Nanobody replacements at a helical site on BtrV

The site on BtrV, a putative anti-sigma factor antagonist from Bordetella bronchiseptica, posed a mixed chemical problem. Its helices presented leucine, valine, isoleucine and phenylalanine side chains among serines and charges of both signs. A binder had to cover the nonpolar surface while leaving the polar groups either a partner or access to water.

Target sequence: MKLTMDKIDGMLIACLQGVVNSANAEQLEAELAAQVDKGERRVVLDLGRLDYISSAGLRVVLLVAKQLRQVQGELVLCELKPHVREVFEISGFLSIFPVANSREAAAAAFKTALPR

Starting nanobody: EVQLVESGGGLVQPGGSLRLSCAASGFTFEDYFMSWVRQAPGKGLEWIGRILSEEFTNYNPSLKSLVTISRDNSKNTLYLQMNSLRAEDTATYYCARIVFVRSGGYKIQIVMDYWGQGTTVTVSS

Co-folded model of the target and the binder:
């Protein structure tokens, strides 16, 4: 698993690459939590290079989203490829998170998340 | 060795309540979706619901008003609270561990790879 980060227009873009499973979920959590601790509030998790995510990985996404909500921030997911989208769909994840087709659409989702 | 042991079944009157427990061992419990499934006598399996965390629990819509799934990760224990029980809720109740399995290209399946022995609930007046 590889995580790269870039900051664009007040958003943190975290690009997650490879496989997330029980062996690396704790590291992913620590890296994302550190960004929230540093003050990042508008976080986009770009899953376009993600090949697989286990239940442990899904738990990390939930924990980070909870962290962000506690500080009035938000997590938006984007670039879900068909097989990863299916994991999120089957697990029920798509009903509880903002999901965008692209990073640009994610920026729009932040503008509308509060009235939603 | 993965083990799941259900307990708390028994005889209950219609309208009554019951809480089932599932003790888990042999794996990192908090990292897995856990599920409850039941099987009425002479019937097929019926999915009750699944849980990853308090914030992420999904239910069979037909049972949602009767049941609450919870878990205590510090005790490696899964719970099923059932209320307003009816005779049709008579069944053997199983807990199961969920994994997501990729098969043949891009298809993803939910698989319950380990099951408990079951605990029997009888709702009778």
């Amino acid at each position: 698993m590889k995580l790269t980060m870039d900051k664009i227009d007040g958003m943190l873009i975290a690009c997650l690459q490879g496989v997330v499973n029980s062996a690396n979920a704790e590291q992913l959590e620590a890296e994302l939590a550190a960004q929230v601790d540093k003050g990042e509030r508008r976080v986009v998790l770009d899953l376009g290079r993600l090949d697989y995510i286990s239940s442990a990985g899904l738990r990390v996404v939930l924990l980070v989203a909870k962290q962000l909500r506690q500080v009035q921030g938000e997590l938006v997911l984007c670039e879900l490829k068909p097989h990863v989208r299916e994991v999120f769909e089957i697990s029920g994840f798509l009903s509880i998170f903002p999901v965008a087709n692209s990073r640009e659409a994610a920026a729009a989702a932040f503008k509308t998340a509060l009235p939603r | 060795e993965v083990q799941l042991v259900e307990s708390g079944g028994g005889l209950v009157q219609p309208g009554g309540s019951l809480r089932l427990s599932c003790a888990a061992s042999g794996f990192t419990f908090e990292d897995y979706f856990m599920s409850w499934v039941r099987q009425a006598p002479g019937k097929g399996l019926e999915w009750i619901g699944r849980i990853l965390s308090e914030e992420f629990t999904n239910y069979n819509p037909s049972l949602k008003s009767l049941v609450t799934i919870s878990r205590d990760n510090s005790k490696n224990t899964l719970y099923l609270q059932m209320n307003s029980l009816r005779a049709e809720d008579t069944a053997t109740y199983y807990c199961a561990r969920i994994v997501f399995v990729r098969s043949g290209g891009y298809k993803i399946q939910i698989v319950m790879d380990y099951w408990g022995q079951g605990t029997t609930v009888t709702v009778s007046s």

All structures and outcomes were computed rather than measured, with changes in binding taken from how a structure prediction model rated each interface. Numbering ran sequentially along each chain, without an antibody scheme. Each candidate was made from the baseline, the best design up to that point, and compared with it.

Candidate 1. Changing serine 53 to leucine in CDR2 and isoleucine 108 to proline in CDR3 was predicted to be damaging. Ser53 had only grazed target Leu62, whereas Ile108 had rested against target Glu86, Val87 and Ile90 and made a backbone hydrogen bond to Glu86. The candidate could not be placed reliably, so neither replacement could be singled out, and both were dropped.

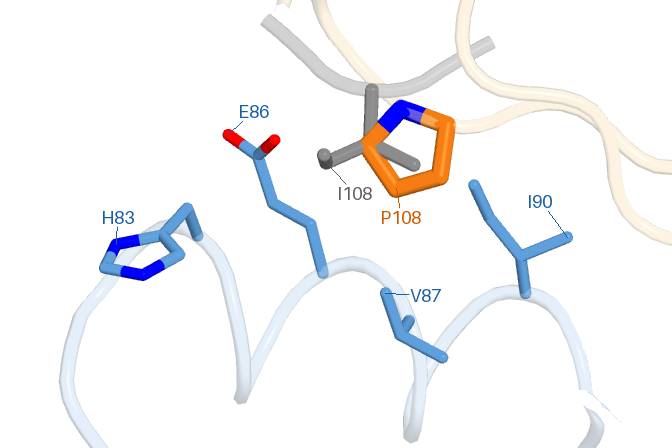
Isoleucine 108 to proline, with the old side chain gray, the new one orange, and target His83, Glu86, Val87 and Ile90 blue. The close-ups each come from a single predicted structure, whose polar contacts are dashed; only those that persist from model to model count as bonds in the text.

Candidate 2. Aspartate 31 to tyrosine in CDR1, with lysine 107 to tyrosine in CDR3, was predicted to be strongly damaging. Asp31 had formed a salt bridge with target Arg59 and a backbone hydrogen bond with target Ala56, while Lys107 had scarcely reached target Glu86. No trustworthy complex emerged to explain the result, and the baseline stood.

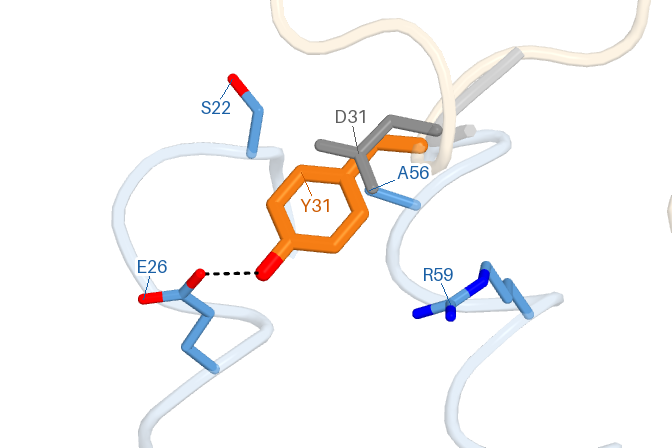
Aspartate 31 to tyrosine, with target Ser22, Glu26, Ala56 and Arg59.

Candidate 3. A single CDR2 replacement, leucine 52 to serine, was predicted to be severely damaging. Leu52 had lain against target Leu58, Arg59 and Leu62. A small, polar serine probably could not cover this largely aliphatic surface, although the new placement was too uncertain to confirm that. Leucine was retained.

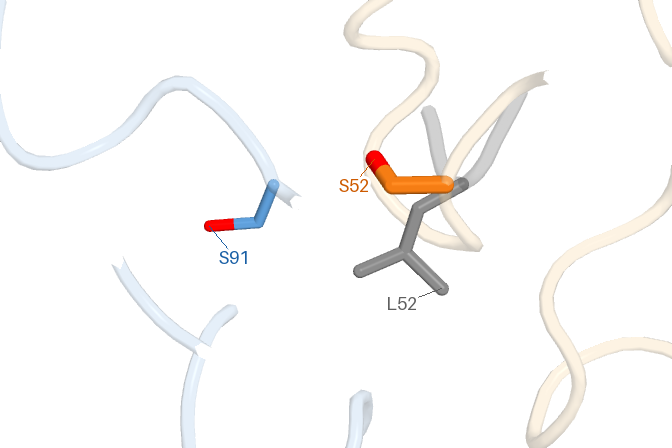
Leucine 52 to serine, with target Ser91 and the old binder overlaid on the new pose.

Candidate 4. The pairing of phenylalanine 56 to methionine and asparagine 58 to histidine, both in CDR2, was predicted to be damaging and was discarded. Phe56 had contacted target Leu62, Ser91, Gly92, Phe93 and Ile96, of which methionine kept only Leu62 and Phe93. His58 gained a hydrogen bond to the backbone of target Ser91, but binder Arg50 lost its own. The reduced coverage suggested that a flexible chain substituted poorly for the ring, though neither replacement was tested alone.

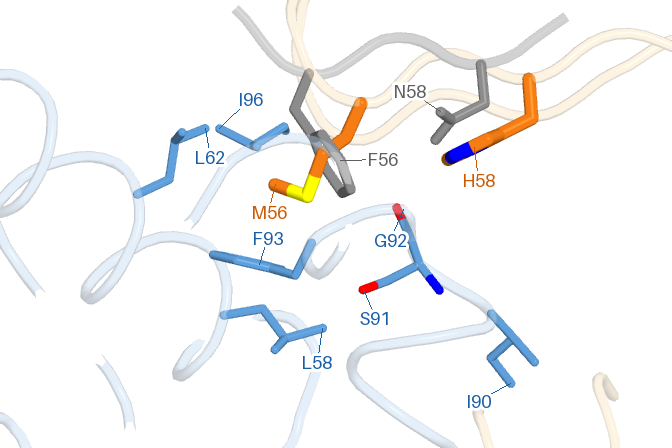
Phenylalanine 56 to methionine and asparagine 58 to histidine, with target residues including Leu62, Ser91, Phe93 and Ile96.

Candidate 5. Glutamate 55 to tryptophan in CDR2 was predicted to be tolerated, with essentially no change. The salt bridge to target Lys66 gave way to packing across target Leu62, Ala65, Lys66 and Arg69, and binder Glu54 took over the charge pairing. Meanwhile, binder Glu30 lost its salt bridge to target Arg59, and binder Asp31 its backbone bond with target Ala56. Gains and losses apparently cancelled, and the baseline kept Glu55.

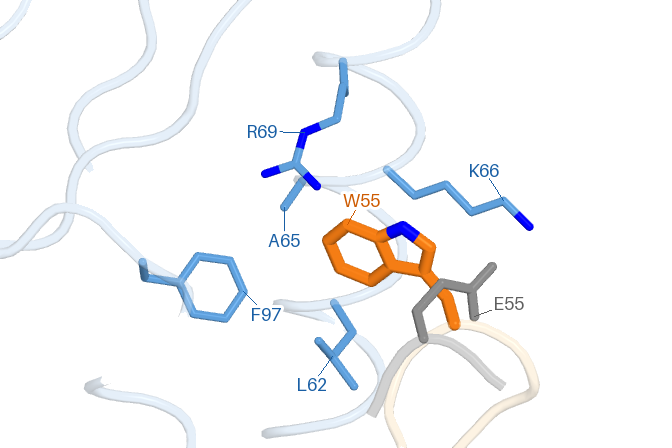
Glutamate 55 to tryptophan, with target Leu62, Ala65, Lys66, Arg69 and Phe97.

Candidate 6. Together, aspartate 31 to tyrosine and, in CDR3, isoleucine 110 to leucine were predicted to be highly advantageous, and both entered the baseline. Tyr31 gave up the salt bridge to target Arg59 but kept the contacts with target Ala56, adding packing against target Ser22 and a backbone hydrogen bond to target Ser55. Leu110 touched target Ile90, as isoleucine had. Elsewhere, binder Tyr106 gained contact with target Pro82, while binder Phe100 and Ile108 each lost a backbone hydrogen bond. The ring's wider reach may have helped, but Tyr31 had also appeared in candidate 2, so its partner replacement evidently mattered.

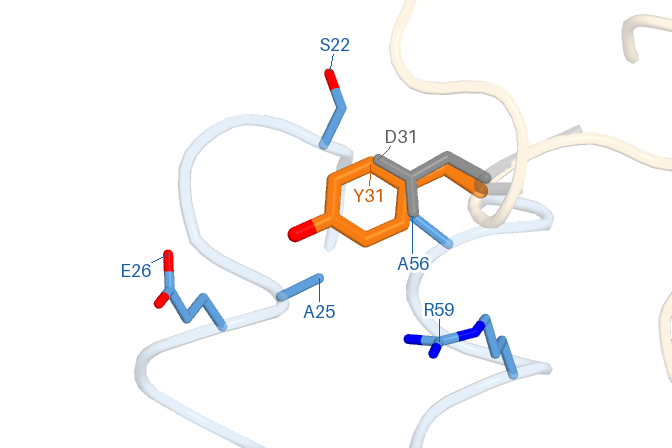
Aspartate 31 to tyrosine, with target Ser22, Ala25, Glu26, Ala56 and Arg59.

Candidate 7. Two CDR3 replacements, tyrosine 106 to glycine and isoleucine 108 to proline, were predicted to be advantageous and were carried forward. Gly106 gave up contact with target Pro82 and His83, and Pro108 kept target Glu86 and Val87 but released Ile90. In exchange, binder Phe100 reached Ile90, and binder Arg102 gained a salt bridge with Glu86 and a hydrogen bond to the His83 backbone. Flexible glycine and constrained proline may have reshaped the loop to their neighbours' benefit. Given candidate 1, the proline's value seemed to depend on context.

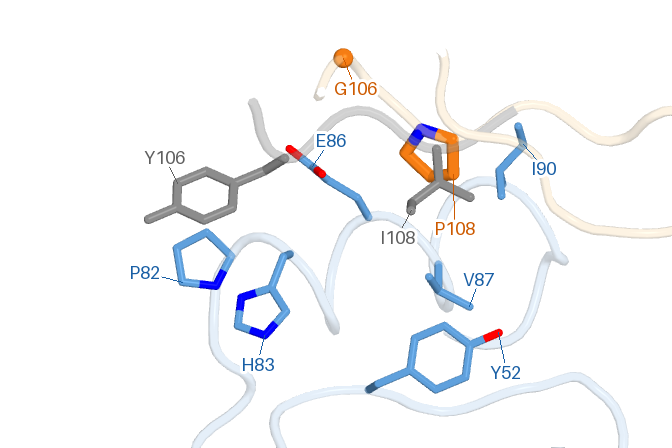
Isoleucine 108 to proline and tyrosine 106 to glycine, with target residues including Pro82, His83, Glu86, Val87 and Ile90.

Candidate 8. Serine 53 to proline, combined with arginine 102 to lysine, was predicted to be strongly damaging and was set aside. Lysine kept the charge but lacked the branched guanidinium group that may have let Arg102 engage target His83 and Glu86 together. Proline might also have distorted CDR2 near target Leu62. Without a dependable structure, both explanations remained conjecture.

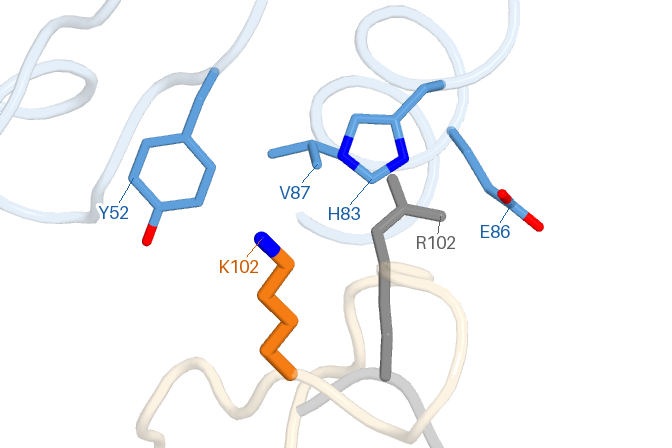
Arginine 102 to lysine, with target Tyr52, His83, Glu86 and Val87.

Candidate 9. For phenylalanine 100 to tyrosine with lysine 107 to tyrosine, the predicted effect was severely damaging. In CDR3, Phe100 had sat among target Ser55, Leu58, Val87, Ile90 and Ser91, where an added hydroxyl might have been costly to bury. However, the complex was poorly defined, and Tyr107 had also featured in candidate 2. Neither replacement was kept.

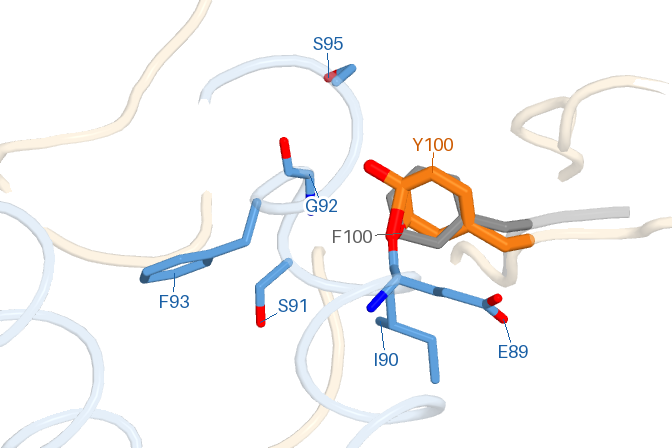
Phenylalanine 100 to tyrosine, with the old binder overlaid on the new pose and target residues including Glu89, Ile90, Ser91 and Phe93.

Candidate 10. In CDR1, glutamate 30 to tyrosine and tyrosine 32 to methionine were jointly predicted to be damaging. Tyr30 still touched and hydrogen-bonded to target Arg59 but could not form the salt bridge, while position 32 remained marginal to target Ser55. Binder Tyr31 also lost its backbone bond with target Ala56, and binder Phe33 its contact with target Leu58. Lost charge pairing and a shifted loop were plausible causes. The baseline was unchanged.

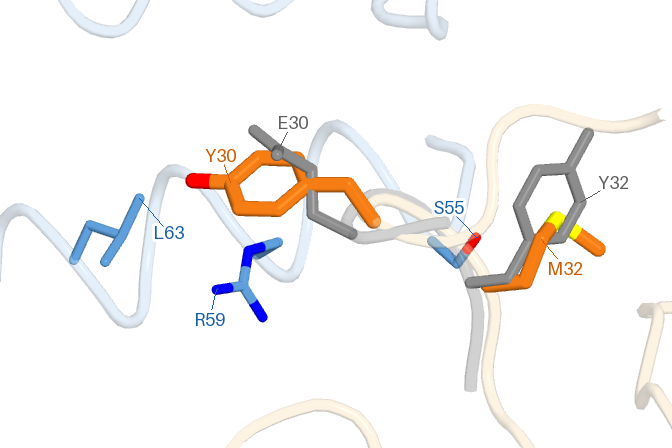
Glutamate 30 to tyrosine and tyrosine 32 to methionine, with target Ser55, Arg59 and Leu63.

Candidate 11. Tyrosine 31 to histidine plus phenylalanine 56 to isoleucine was predicted to be strongly damaging and was not adopted. His31 preserved the tyrosine's contacts, added a hydrogen bond to target Ser22 and reached target Glu26. Ile56 kept only target Leu62 and Ile96, and binder Glu30 came near the like charge of Glu26. As in candidate 4, removing the ring at position 56 was a likely but unisolated contributor.

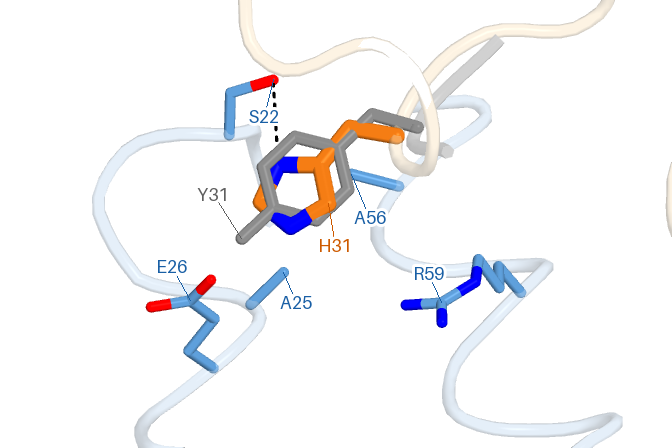
Tyrosine 31 to histidine, with target Ser22, Ala25, Glu26, Ala56 and Arg59.

Candidate 12. Changing lysine 107 to asparagine and leucine 110 to isoleucine was predicted to be severely damaging, leaving no credible placement. The earlier contacts did not explain this, since Lys107 had only brushed target Glu86, and both isomers at position 110 had touched target Ile90. The baseline held.

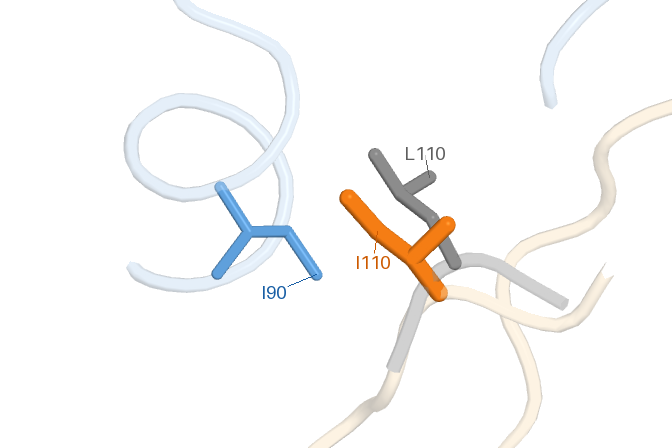
Leucine 110 to isoleucine, with target Ile90.

Candidate 13. On its own, serine 53 to leucine was predicted to be slightly advantageous, and it joined the baseline. Where serine had hardly met target Leu62, leucine lay against both Leu62 and Leu63, probably extending the nonpolar interface a little. In candidate 1, the same replacement had come with a second change and on an earlier baseline.

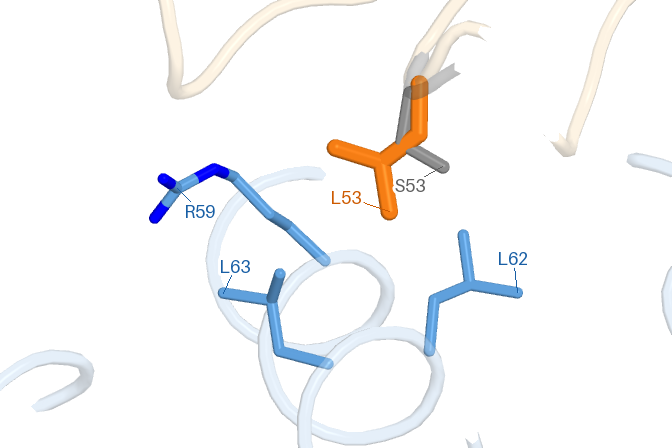
Serine 53 to leucine, with target Arg59, Leu62 and Leu63.

Candidate 14. Lysine 107 to phenylalanine with proline 108 to arginine was predicted to be strongly damaging and was dropped. Pro108 had rested on target Glu86 and Val87, with Lys107 at the margin. The replacements may have disturbed the shape of CDR3, but the modelled complex was too uncertain to interpret.

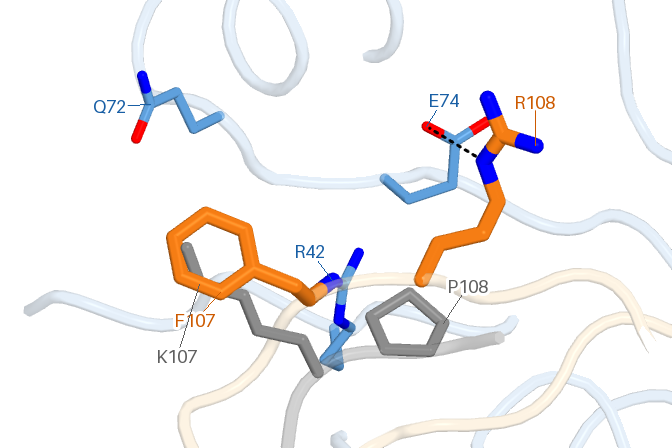
Proline 108 to arginine and lysine 107 to phenylalanine, with target Arg42, Gln72 and Glu74 and the old binder overlaid on the new pose.

Candidate 13 was the best design overall, carrying Tyr31, Leu53, Gly106, Pro108 and Leu110. Its interface was modelled with confidence, and its predicted binding was far better than that of the starting nanobody.

Final sequence: EVQLVESGGGLVQPGGSLRLSCAASGFTFEYYFMSWVRQAPGKGLEWIGRILLEEFTNYNPSLKSLVTISRDNSKNTLYLQMNSLRAEDTATYYCARIVFVRSGGGKPQLVMDYWGQGTTVTVSS

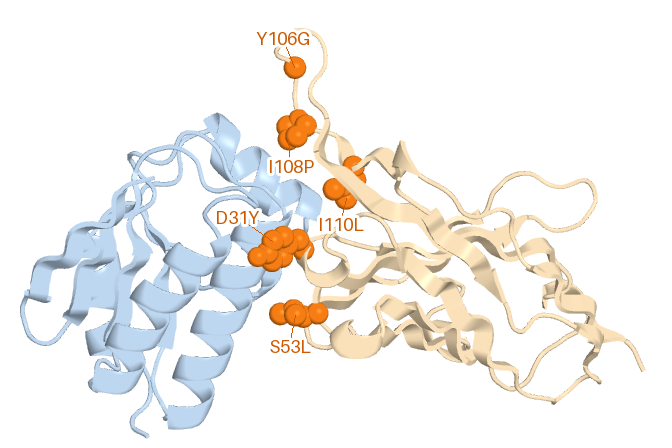
The final complex, with the target pale blue, the binder pale orange and side chains that differ from the start as orange spheres.

The predictions favored a nonpolar core, with binder Leu52 against target Leu58 and Leu62, binder Phe56 against target Leu62, Phe93 and Ile96, and binder Phe100 against target Leu58, Val87 and Ile90. Binder Leu53 extended this coverage for a small gain. Tyr31 with Leu110, and Gly106 with Pro108, were favored as pairs.

Around the core, the preferred design matched charges, pairing binder Glu30 with target Arg59 and binder Arg102 with target Glu86, although position 55 accepted either glutamate or tryptophan beside target Lys66. Binder Phe33 and Arg50 also contacted the target but were never varied.

The predictions most directly disfavored a small polar residue at position 52. Paired replacements also argued, less decisively, against exchanging Phe56, Phe100, Glu30 or Arg102. Every candidate that replaced binder Lys107 fared far worse, always alongside a second change, so a residue with little target contact could not be assumed free to vary.